Antibody Fv mutations against an archaeal four-helix bundle

A phenylalanine flanked by lysines on an exposed helix was the most distinctive residue of this site, on a four-helix bundle protein from Candidatus Lokiarchaeota archaeon. All structures and binding effects here were computed, and only experiments could confirm them.

Target sequence: MSKNITTIQIYKNTLKVLKELKIIKRESYDSVIKRLIFLPKSIIKIQEILNGIMQPISHGEGEQYKKEILEDLMKVLELISFLYEIKILKEYKGDYFSLENLKDELKKSMNKAWLF

Starting Fv: VH: EVKLHQSGAELVNPGASVKISCKAPGYPFYRGYMEWVKQRPGHGLEWIGEINPNNGETNYNEKFKDKATFTADTSSNTAYMQLSSLTSDDSAVYYCAKRDFDYWGQGTTVTVSS VL: DIELTQSPSSMYASLGERVTITCKASQDIIIFFNWFQQKPGKSPKTLIYHTKKLKDGVPSRFSGSGSGQDYSLIISSLEFEDMGIYYCLQGQYLPYTFGGGTKLELK

The predicted pose of the binder on its target:
Amino acid sequence: MSKNITTIQIYKNTLKVLKELKIIKRESYDSVIKRLIFLPKSIIKIQEILNGIMQPISHGEGEQYKKEILEDLMKVLELISFLYEIKILKEYKGDYFSLENLKDELKKSMNKAWLF
Amino acid sequence: EVKLHQSGAELVNPGASVKISCKAPGYPFYRGYMEWVKQRPGHGLEWIGEINPNNGETNYNEKFKDKATFTADTSSNTAYMQLSSLTSDDSAVYYCAKRDFDYWGQGTTVTVSS
Amino acid sequence: DIELTQSPSSMYASLGERVTITCKASQDIIIFFNWFQQKPGKSPKTLIYHTKKLKDGVPSRFSGSGSGQDYSLIISSLEFEDMGIYYCLQGQYLPYTFGGGTKLELK
Repeated sequence: MSKNITTIQIYKNTLKVLKELKIIKRESYDSVIKRLIFLPKSIIKIQEILNGIMQPISHGEGEQYKKEILEDLMKVLELISFLYEIKILKEYKGDYFSLENLKDELKKSMNKAWLF
Repeated sequence: EVKLHQSGAELVNPGASVKISCKAPGYPFYRGYMEWVKQRPGHGLEWIGEINPNNGETNYNEKFKDKATFTADTSSNTAYMQLSSLTSDDSAVYYCAKRDFDYWGQGTTVTVSS
Repeated sequence: DIELTQSPSSMYASLGERVTITCKASQDIIIFFNWFQQKPGKSPKTLIYHTKKLKDGVPSRFSGSGSGQDYSLIISSLEFEDMGIYYCLQGQYLPYTFGGGTKLELK
């Protein structure tokens, strides 16, 4: 099977930016580009999940689906945390501990919903 | 546990069409895409494609592009897959799935007679 | 299309054994990688989502790991109820693709 690869022309200043975004020097430019493309895809996934949550809430069904809504909120937080783990968000060195605390509190809320 | 409800088994002649329904109660229907999956003994699981019931957007596996057609009816929380020009290779169990493959229908067995 | 090569295709294991099922992708996956269990006559059931996240209600003896092309499902101590067929799925790039399955039987 022939390799499915190609070439593109880019300006040198763009190439300089791609080099600066490498996690390690030997990382391919294809890998850097895939990571950059994944960021908008992950934002789209988050929007999809949040839009789905709003539907039952807007129809007065929020309590009926409370567990599922909380599980999907957890998936959003886990995806954001993953973006941090793969260093897309490393420059923000933000509140990783606050993300973990928020995930812990959401998990507690999910467990209480089961008990009631 | 939330389950998707599929229409019953089908016994059909070669060359005919069949339409499988998948009803998603409440929240599962709102969340993302309805996925369609084929399972034959010895062939495992194959992704047929998906439809976003909220806006009608579809993505088909190229292998099934001329075989399957997806529609969705938001007023009844029901998605449909039509299989056309049936052959013996189409005999399988067909599943719908939702919420990133977290919720599955019970499966619909389609048997194409010879 | 991304091919998932799942190994082994079948295996026998004893109660209490550590079981490892592997799935090799033909190209890198980022995170959207799932593991399913299917019992005879039943629909698939999610065990692991986002590569390593355990679905709520699934026993903690199940775990997932992997990155790039190499992914694993681990059962730390096999129980009788764990018999069935296991599938991996990549949901990262269209078309989505499944592994060929691993049938797990009691020794």

H: and L: mark the antibody's heavy and light chains, and unprefixed residues belong to the target. Numbering is sequential along each chain. Each round mutated the incumbent, the best design up to then, and was compared with it.

Initially, CDR-L1 covered that phenylalanine, Phe38, along with Leu79 and Phe82. The heavy chain faced a charged stretch that included Lys45, Glu48, Glu71, Asp72 and Lys75.

Round 1. H:p.Tyr27Glu, H:p.Asp100Glu and L:p.Ile30Leu made predicted binding much weaker. The variant could not be placed reliably, so only the old contacts offered clues. H:Tyr27 had lain against Gly52, Ile53, Pro56 and Tyr65 and hydrogen-bonded to Asp72. Glutamate would remove the ring and bring negative charge near Glu68 and Asp72. The other mutations might have disturbed H:Asp100's salt bridge to Lys45 and L:Ile30's fit against Phe38 and Phe82.

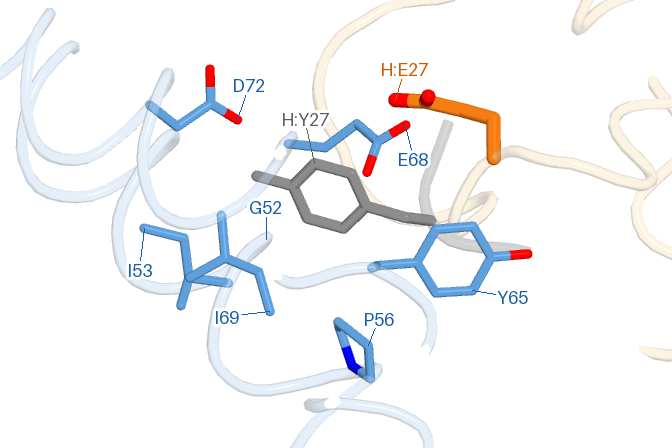
H:p.Tyr27Glu laid onto the earlier pose near Pro56, Tyr65 and Asp72, with the old side chain gray, the new one orange and target residues blue. Dashes in these pictures mark polar contacts in a single prediction; the discussion ignores those that don't recur across predictions.

Round 2. With H:p.Asn54Asp, L:p.Ile31Leu and L:p.Tyr93Trp, the Fv was predicted to bind more tightly and became the incumbent. In CDR-L3, tyrosine had only grazed Lys41, whereas the larger tryptophan lay against Lys34, Ile37 and Lys41, plausibly covering more nonpolar surface. L:Leu31 kept Phe38 and Phe82 but let go of Leu79, and H:Asp54 in CDR-H2 stayed peripheral.

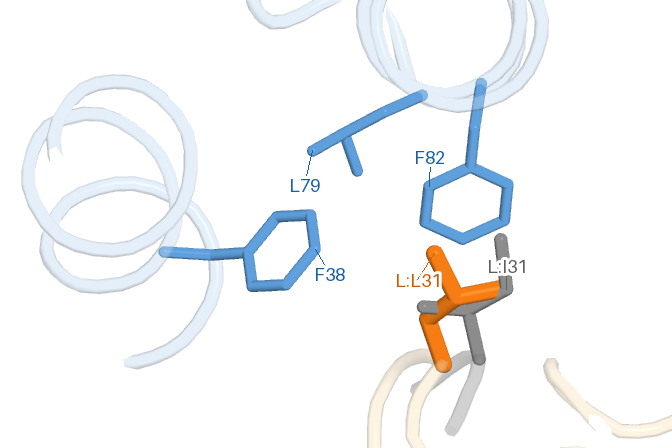
L:p.Ile31Leu beside Phe38, Leu79 and Phe82.

Round 3. Predicted binding was weaker after H:p.Asp54Gly, H:p.Arg99Trp and L:p.Trp93Tyr. In CDR-H3, H:Arg99 had formed salt bridges with Glu71 and Asp72, while tryptophan only brushed Asp72 and Lys75. L:Tyr93 gave up Lys34 and Ile37. Either loss could have mattered more than the faint touch between H:Asp54 and Asn51.

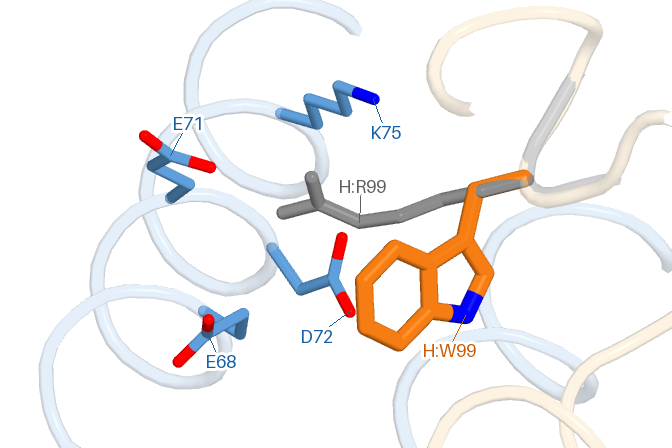
H:p.Arg99Trp among Glu68, Glu71, Asp72 and Lys75.

Round 4. L:p.Leu31Ile, L:p.Phe32Leu and L:p.Lys53Leu weakened predicted binding sharply. L:Ile31 regained Leu79, but L:Leu32 lost the hold that phenylalanine had had on Phe38 and Leu79. In CDR-L2, L:Leu53 still met Glu78, though without a complementary charge. The blame could not be divided among them.

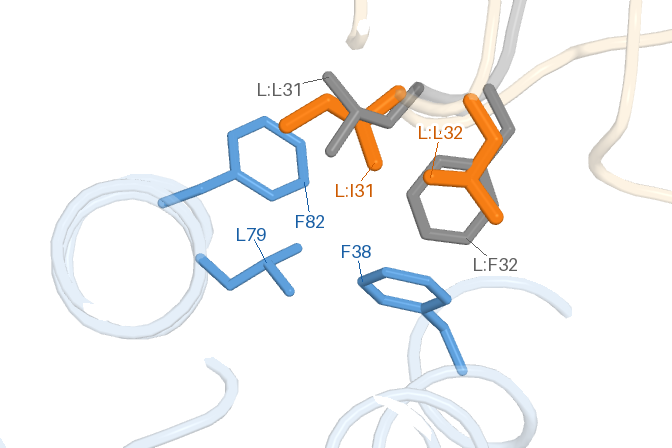
L:p.Leu31Ile and L:p.Phe32Leu facing Phe38, Leu79 and Phe82.

Round 5. H:p.Gly26Tyr, H:p.Asp54Gln and L:p.Tyr49Gly left predicted binding about the same, and the incumbent stayed. H:Tyr26 in CDR-H1 added packing and hydrogen bonds with Gln55 and His59, while the framework glycine at L:49 lost contact with Lys75. Gain and loss may have cancelled. H:Gln54 merely skimmed Gln55.

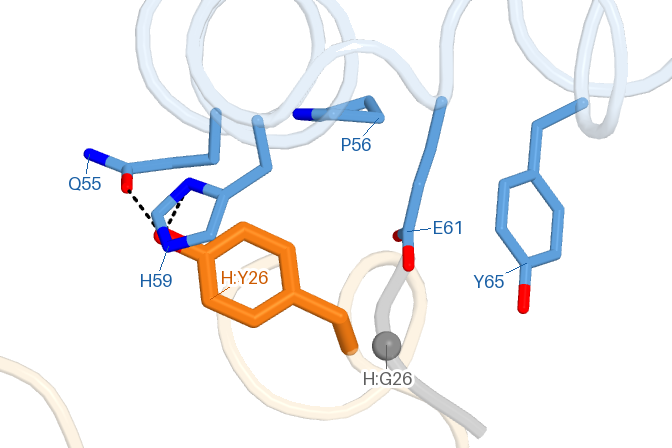
H:p.Gly26Tyr near Gln55, Pro56, His59 and Tyr65.

Round 6. The variant with H:p.Pro28Ile, H:p.Asp102Tyr and L:p.Trp93Glu was predicted to bind more weakly. H:Ile28, like the proline, made no steady contact, and H:Tyr102 settled against Lys75. L:Glu93 lost Lys34 and Ile37 and scarcely reached Lys41, suggesting that an opposite charge was a poor substitute for a broad ring over these lysines.

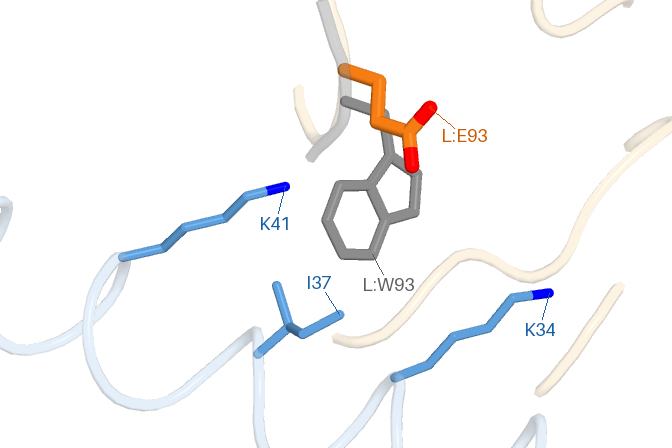
L:p.Trp93Glu beside Lys34, Ile37 and Lys41.

Round 7. H:p.Pro53Ala, H:p.Arg99Trp and L:p.Leu31Ile gave far weaker predicted binding. No dependable model of the complex emerged. H:Pro53 had made no steady contact, although it may have shaped CDR-H2. Tryptophan at H:99 could not have reproduced arginine's salt bridges to Glu71 and Asp72.

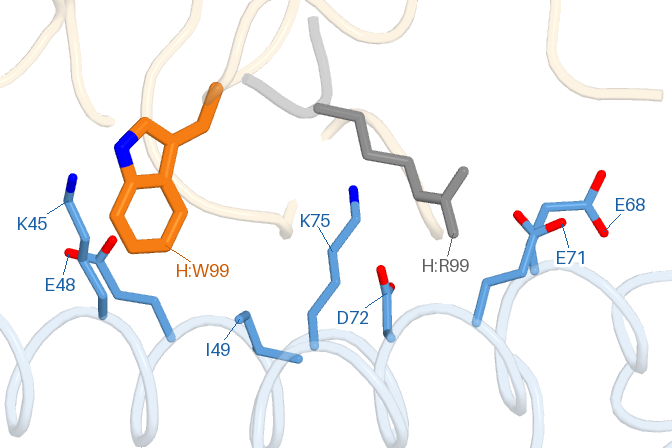
H:p.Arg99Trp with Lys45, Glu48, Glu71, Asp72 and Lys75.

Round 8. Predicted binding became much weaker with H:p.Gly32Val, L:p.Asp28Tyr and L:p.Ile30Leu. L:Tyr28 removed a like-charge encounter with Asp30 and rested on Ser31, while L:Leu30 kept Phe38 and Phe82 and traded Lys34 for Arg35. H:Val32 lost glycine's light touch on Glu48, and neighbouring H:Arg31 left Ile49. These modest changes hardly explained the drop, though valine may have distorted CDR-H1.

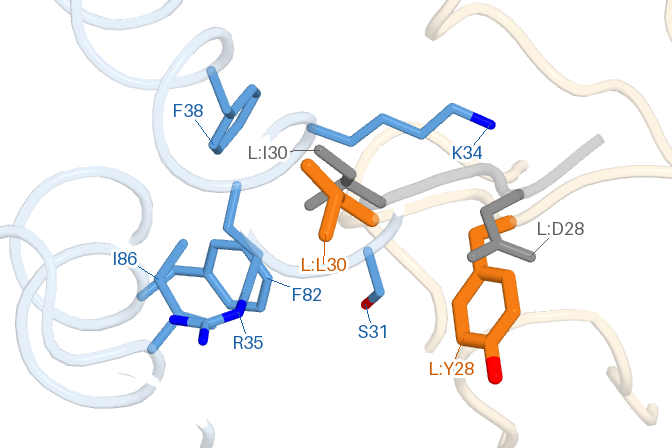
L:p.Ile30Leu and L:p.Asp28Tyr near Ser31, Lys34, Arg35, Phe38 and Phe82.

Round 9. Combining H:p.Arg99Gly, L:p.Leu31Glu and L:p.Phe32Pro produced an Fv predicted to bind far more weakly. Glycine gave up the salt bridges to Glu71 and Asp72, and proline withdrew from Phe38 and Leu79. L:Glu31 remained against Phe38 and Phe82, where burying a carboxylate was probably costly.

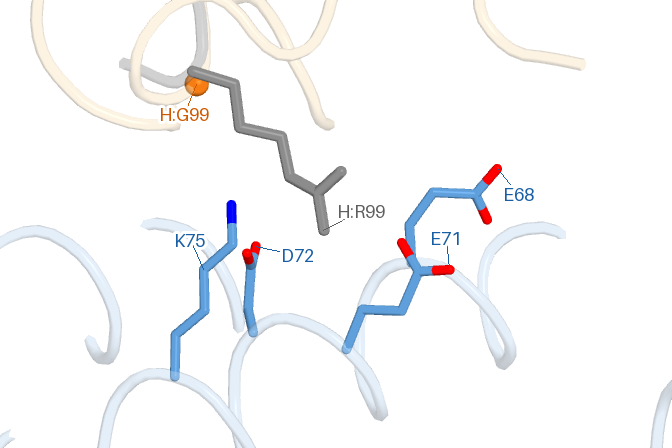
H:p.Arg99Gly near Glu68, Glu71, Asp72 and Lys75.

Round 10. H:p.Asp54Asn, H:p.Arg99Asn and L:p.Gln92Glu made little difference to predicted binding, so none was kept. Neither asparagine contacted the target steadily. L:Glu92 stayed on Phe38 and added a backbone hydrogen bond to Lys41. Arginine's salt bridges thus looked dispensable, perhaps because it had also sat near the positive Lys75, or because L:Glu92 compensated.

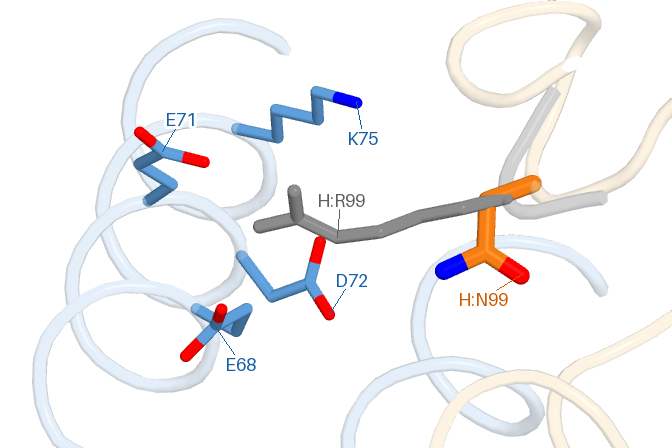
H:p.Arg99Asn near Glu68, Glu71, Asp72 and Lys75.

Round 11. After H:p.Asp54Asn, H:p.Arg99Trp and L:p.Leu31Ile, predicted binding was much weaker. H:Asn54 stayed off the target, H:Trp99 leaned on Glu68 in place of the salt bridges, and L:Ile31 retained Phe38 and Phe82. L:Ile30 and L:Trp93 both slipped off Lys34. Given round 10, tryptophan's bulk or isoleucine's branching seemed a likelier problem than the lost charge.

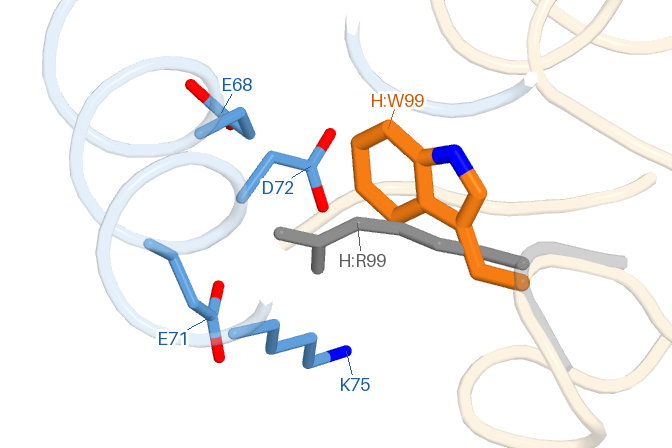
H:p.Arg99Trp alongside Glu68, Glu71, Asp72 and Lys75.

Round 12. H:p.Pro28Ile, H:p.Gly32Tyr and H:p.Asp100Trp greatly weakened predicted binding. The modelled arrangement was too uncertain to read. Tryptophan could not have kept H:Asp100's salt bridge to Lys45, and tyrosine may have crowded the spot by Glu48 where H:Gly32 had sat. H:Pro28 had offered no steady contact to lose.

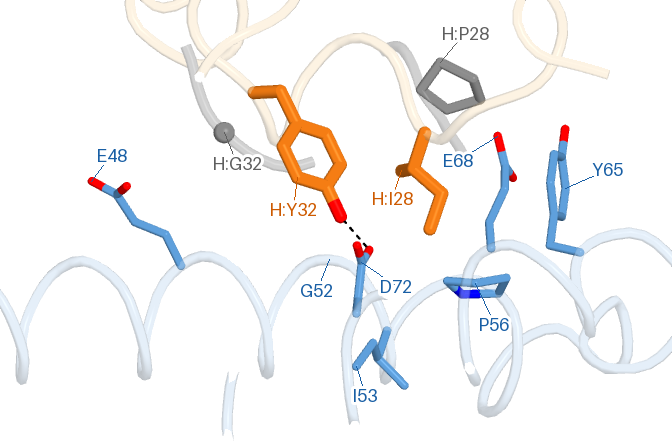
H:p.Pro28Ile and H:p.Gly32Tyr with Glu48, Gly52, Pro56 and Tyr65.

Round 13. An Fv carrying H:p.Tyr103Asp, L:p.Leu31Ala and L:p.Gln92Glu was predicted to bind more weakly. L:Ala31 still touched Phe38 and Phe82, but a methyl group presumably covered them less well. H:Asp103 lost tyrosine's faint contact with Glu68, while L:Glu92 again made a backbone hydrogen bond to Lys41.

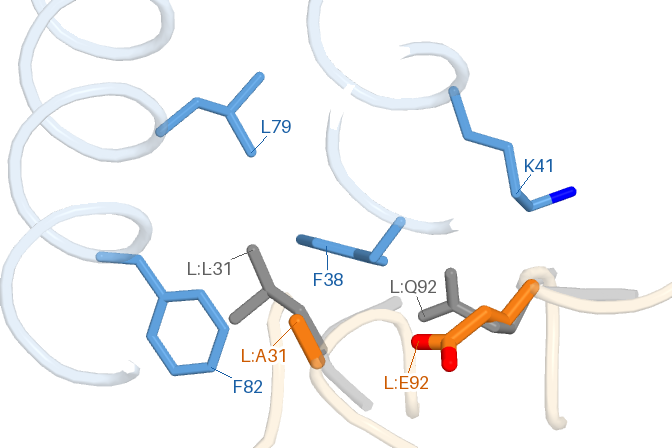
L:p.Leu31Ala and L:p.Gln92Glu near Phe38, Lys41 and Phe82.

Round 14. L:p.Ile30Val, L:p.Tyr49Arg and L:p.Asp56Met made predicted binding stronger, and all were carried forward. L:Arg49 kept tyrosine's contact with Lys75 and added salt bridges to Glu71 and Glu78. In CDR-L2, L:Met56 removed a negative charge near Glu71, hydrogen-bonded to it through the backbone, and lay against Lys67 and Met110. L:Val30 preserved isoleucine's contacts, and H:Arg99 released Glu71. Better charge matching was a reasonable explanation, though no mutation was tested alone.

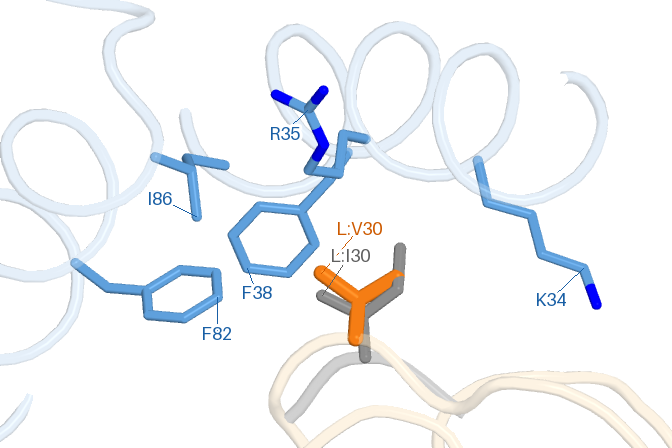
L:p.Ile30Val beside Lys34, Arg35, Phe38 and Phe82.

Round 15. H:p.Tyr30Asn, H:p.Arg99Asn and L:p.Phe32Leu yielded a design predicted to bind more tightly, which took over as incumbent. H:Asn30 added a hydrogen bond to Gln55, which tyrosine had only rested against. H:Asn99 replaced the Asp72 salt bridge with a hydrogen bond, kept a backbone hydrogen bond to Lys75, and removed the like charge beside it. With L:Arg49 now serving Glu71, a neutral residue may have suited H:99 better. L:Leu32 lost Leu79 but, unlike in round 4, held Phe38.

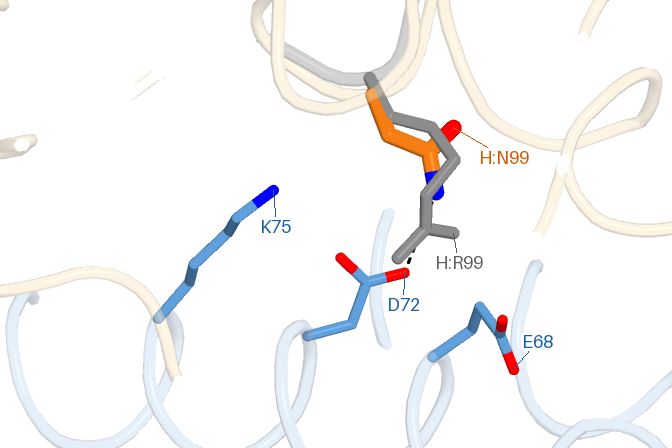
H:p.Arg99Asn beside Glu68, Asp72 and Lys75.

Round 16. H:p.Asn99Leu, L:p.Leu31Ser and L:p.Arg49Lys left predicted binding far weaker. No trustworthy pose was obtained. Leucine's side chain could not hydrogen-bond to Asp72, serine offered little to Phe38 and Phe82, and lysine may have spanned Glu71 and Glu78 less well than arginine's broad guanidinium group.

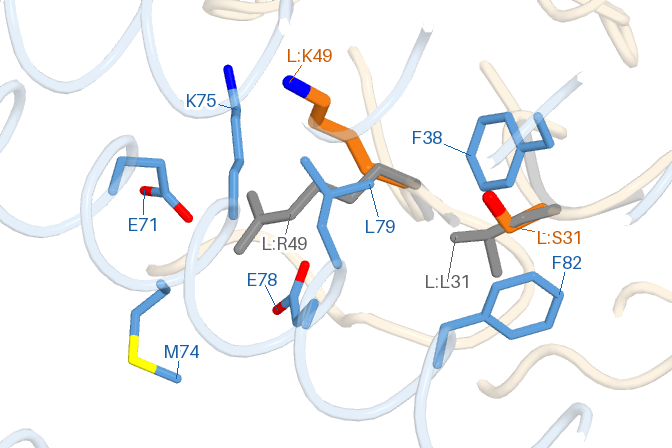
L:p.Arg49Lys and L:p.Leu31Ser laid onto the earlier pose near Phe38, Glu71, Glu78 and Phe82.

Round 17. With L:p.Arg49Tyr, L:p.Lys53Ser and L:p.Trp93Phe, predicted binding was weaker. L:Tyr49 and L:Ser53 both hydrogen-bonded to Glu78, but arginine's salt bridges were gone, and L:Lys55 pairing with Glu71 apparently did not make up the difference. The smaller L:Phe93 kept Lys34 but lost Ile37. H:Asn99 also lost its hydrogen bonds.

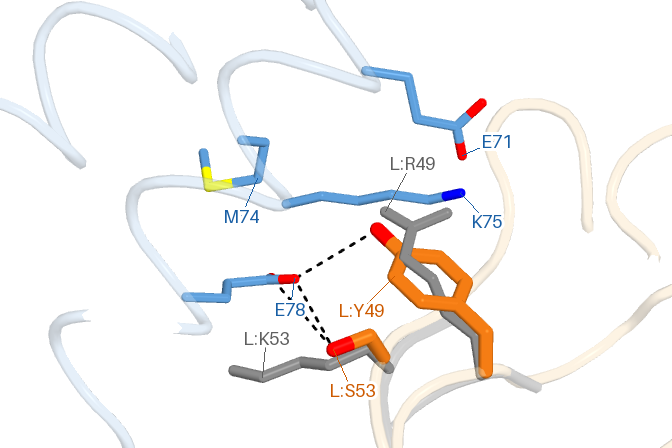
L:p.Arg49Tyr and L:p.Lys53Ser near Glu71, Met74, Lys75 and Glu78.

Round 18. L:p.Leu32Phe, L:p.Arg49Tyr and L:p.Trp93Phe gave a variant predicted to bind more weakly. L:Phe32 recovered Leu79, yet L:Arg49's salt bridges, the Ile37 contact and H:Asn99's hydrogen bonds disappeared again. The mutations shared with round 17 were the likely cause, although their effects could not be separated.

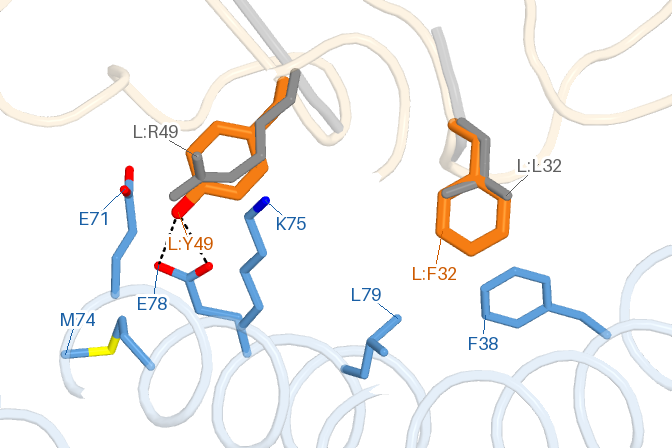
L:p.Arg49Tyr and L:p.Leu32Phe with Phe38, Glu71, Lys75, Glu78 and Leu79.

The best design overall came from round 15 and included the mutations of rounds 2 and 14. It was predicted to bind far more tightly than the starting Fv, with moderate confidence in the modelled interface.

Final Fv: VH: EVKLHQSGAELVNPGASVKISCKAPGYPFNRGYMEWVKQRPGHGLEWIGEINPDNGETNYNEKFKDKATFTADTSSNTAYMQLSSLTSDDSAVYYCAKNDFDYWGQGTTVTVSS VL: DIELTQSPSSMYASLGERVTITCKASQDIVLLFNWFQQKPGKSPKTLIRHTKKLKMGVPSRFSGSGSGQDYSLIISSLEFEDMGIYYCLQGQWLPYTFGGGTKLELK

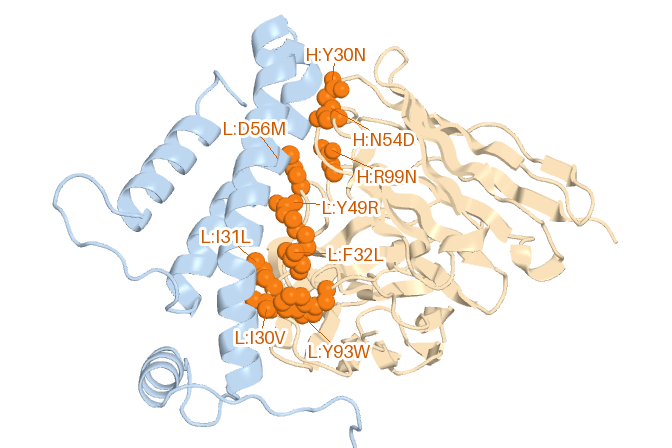
The final complex, with the target pale blue, the binder pale orange and side chains that differ from the start as orange spheres.

Because mutations always came in groups, the preferences at single positions remained inferences. Around Phe38 and Phe82, the predictions favored aliphatic side chains: valine at L:30, leucine at L:31, and leucine at L:32 in the final setting. They favored tryptophan at L:93 over Lys34 and Ile37. On the charged stretch, they favored arginine at L:49 between Glu71 and Glu78, uncharged methionine at L:56, and asparagine at H:99 and H:30 for hydrogen bonds to Asp72 and Gln55. H:Tyr27 against Pro56 and Tyr65, H:Arg31 paired with Glu48 and Asp72, and H:Asp100 paired with Lys45 were retained throughout, while H:54 seemed tolerant.

The predictions argued against small, polar or beta-branched residues at L:31, leucine at L:30, anything smaller than tryptophan at L:93, and hydrophobic side chains at H:99. They also disfavored adding bulk at H:Gly32 or replacing H:Tyr27 or H:Asp100.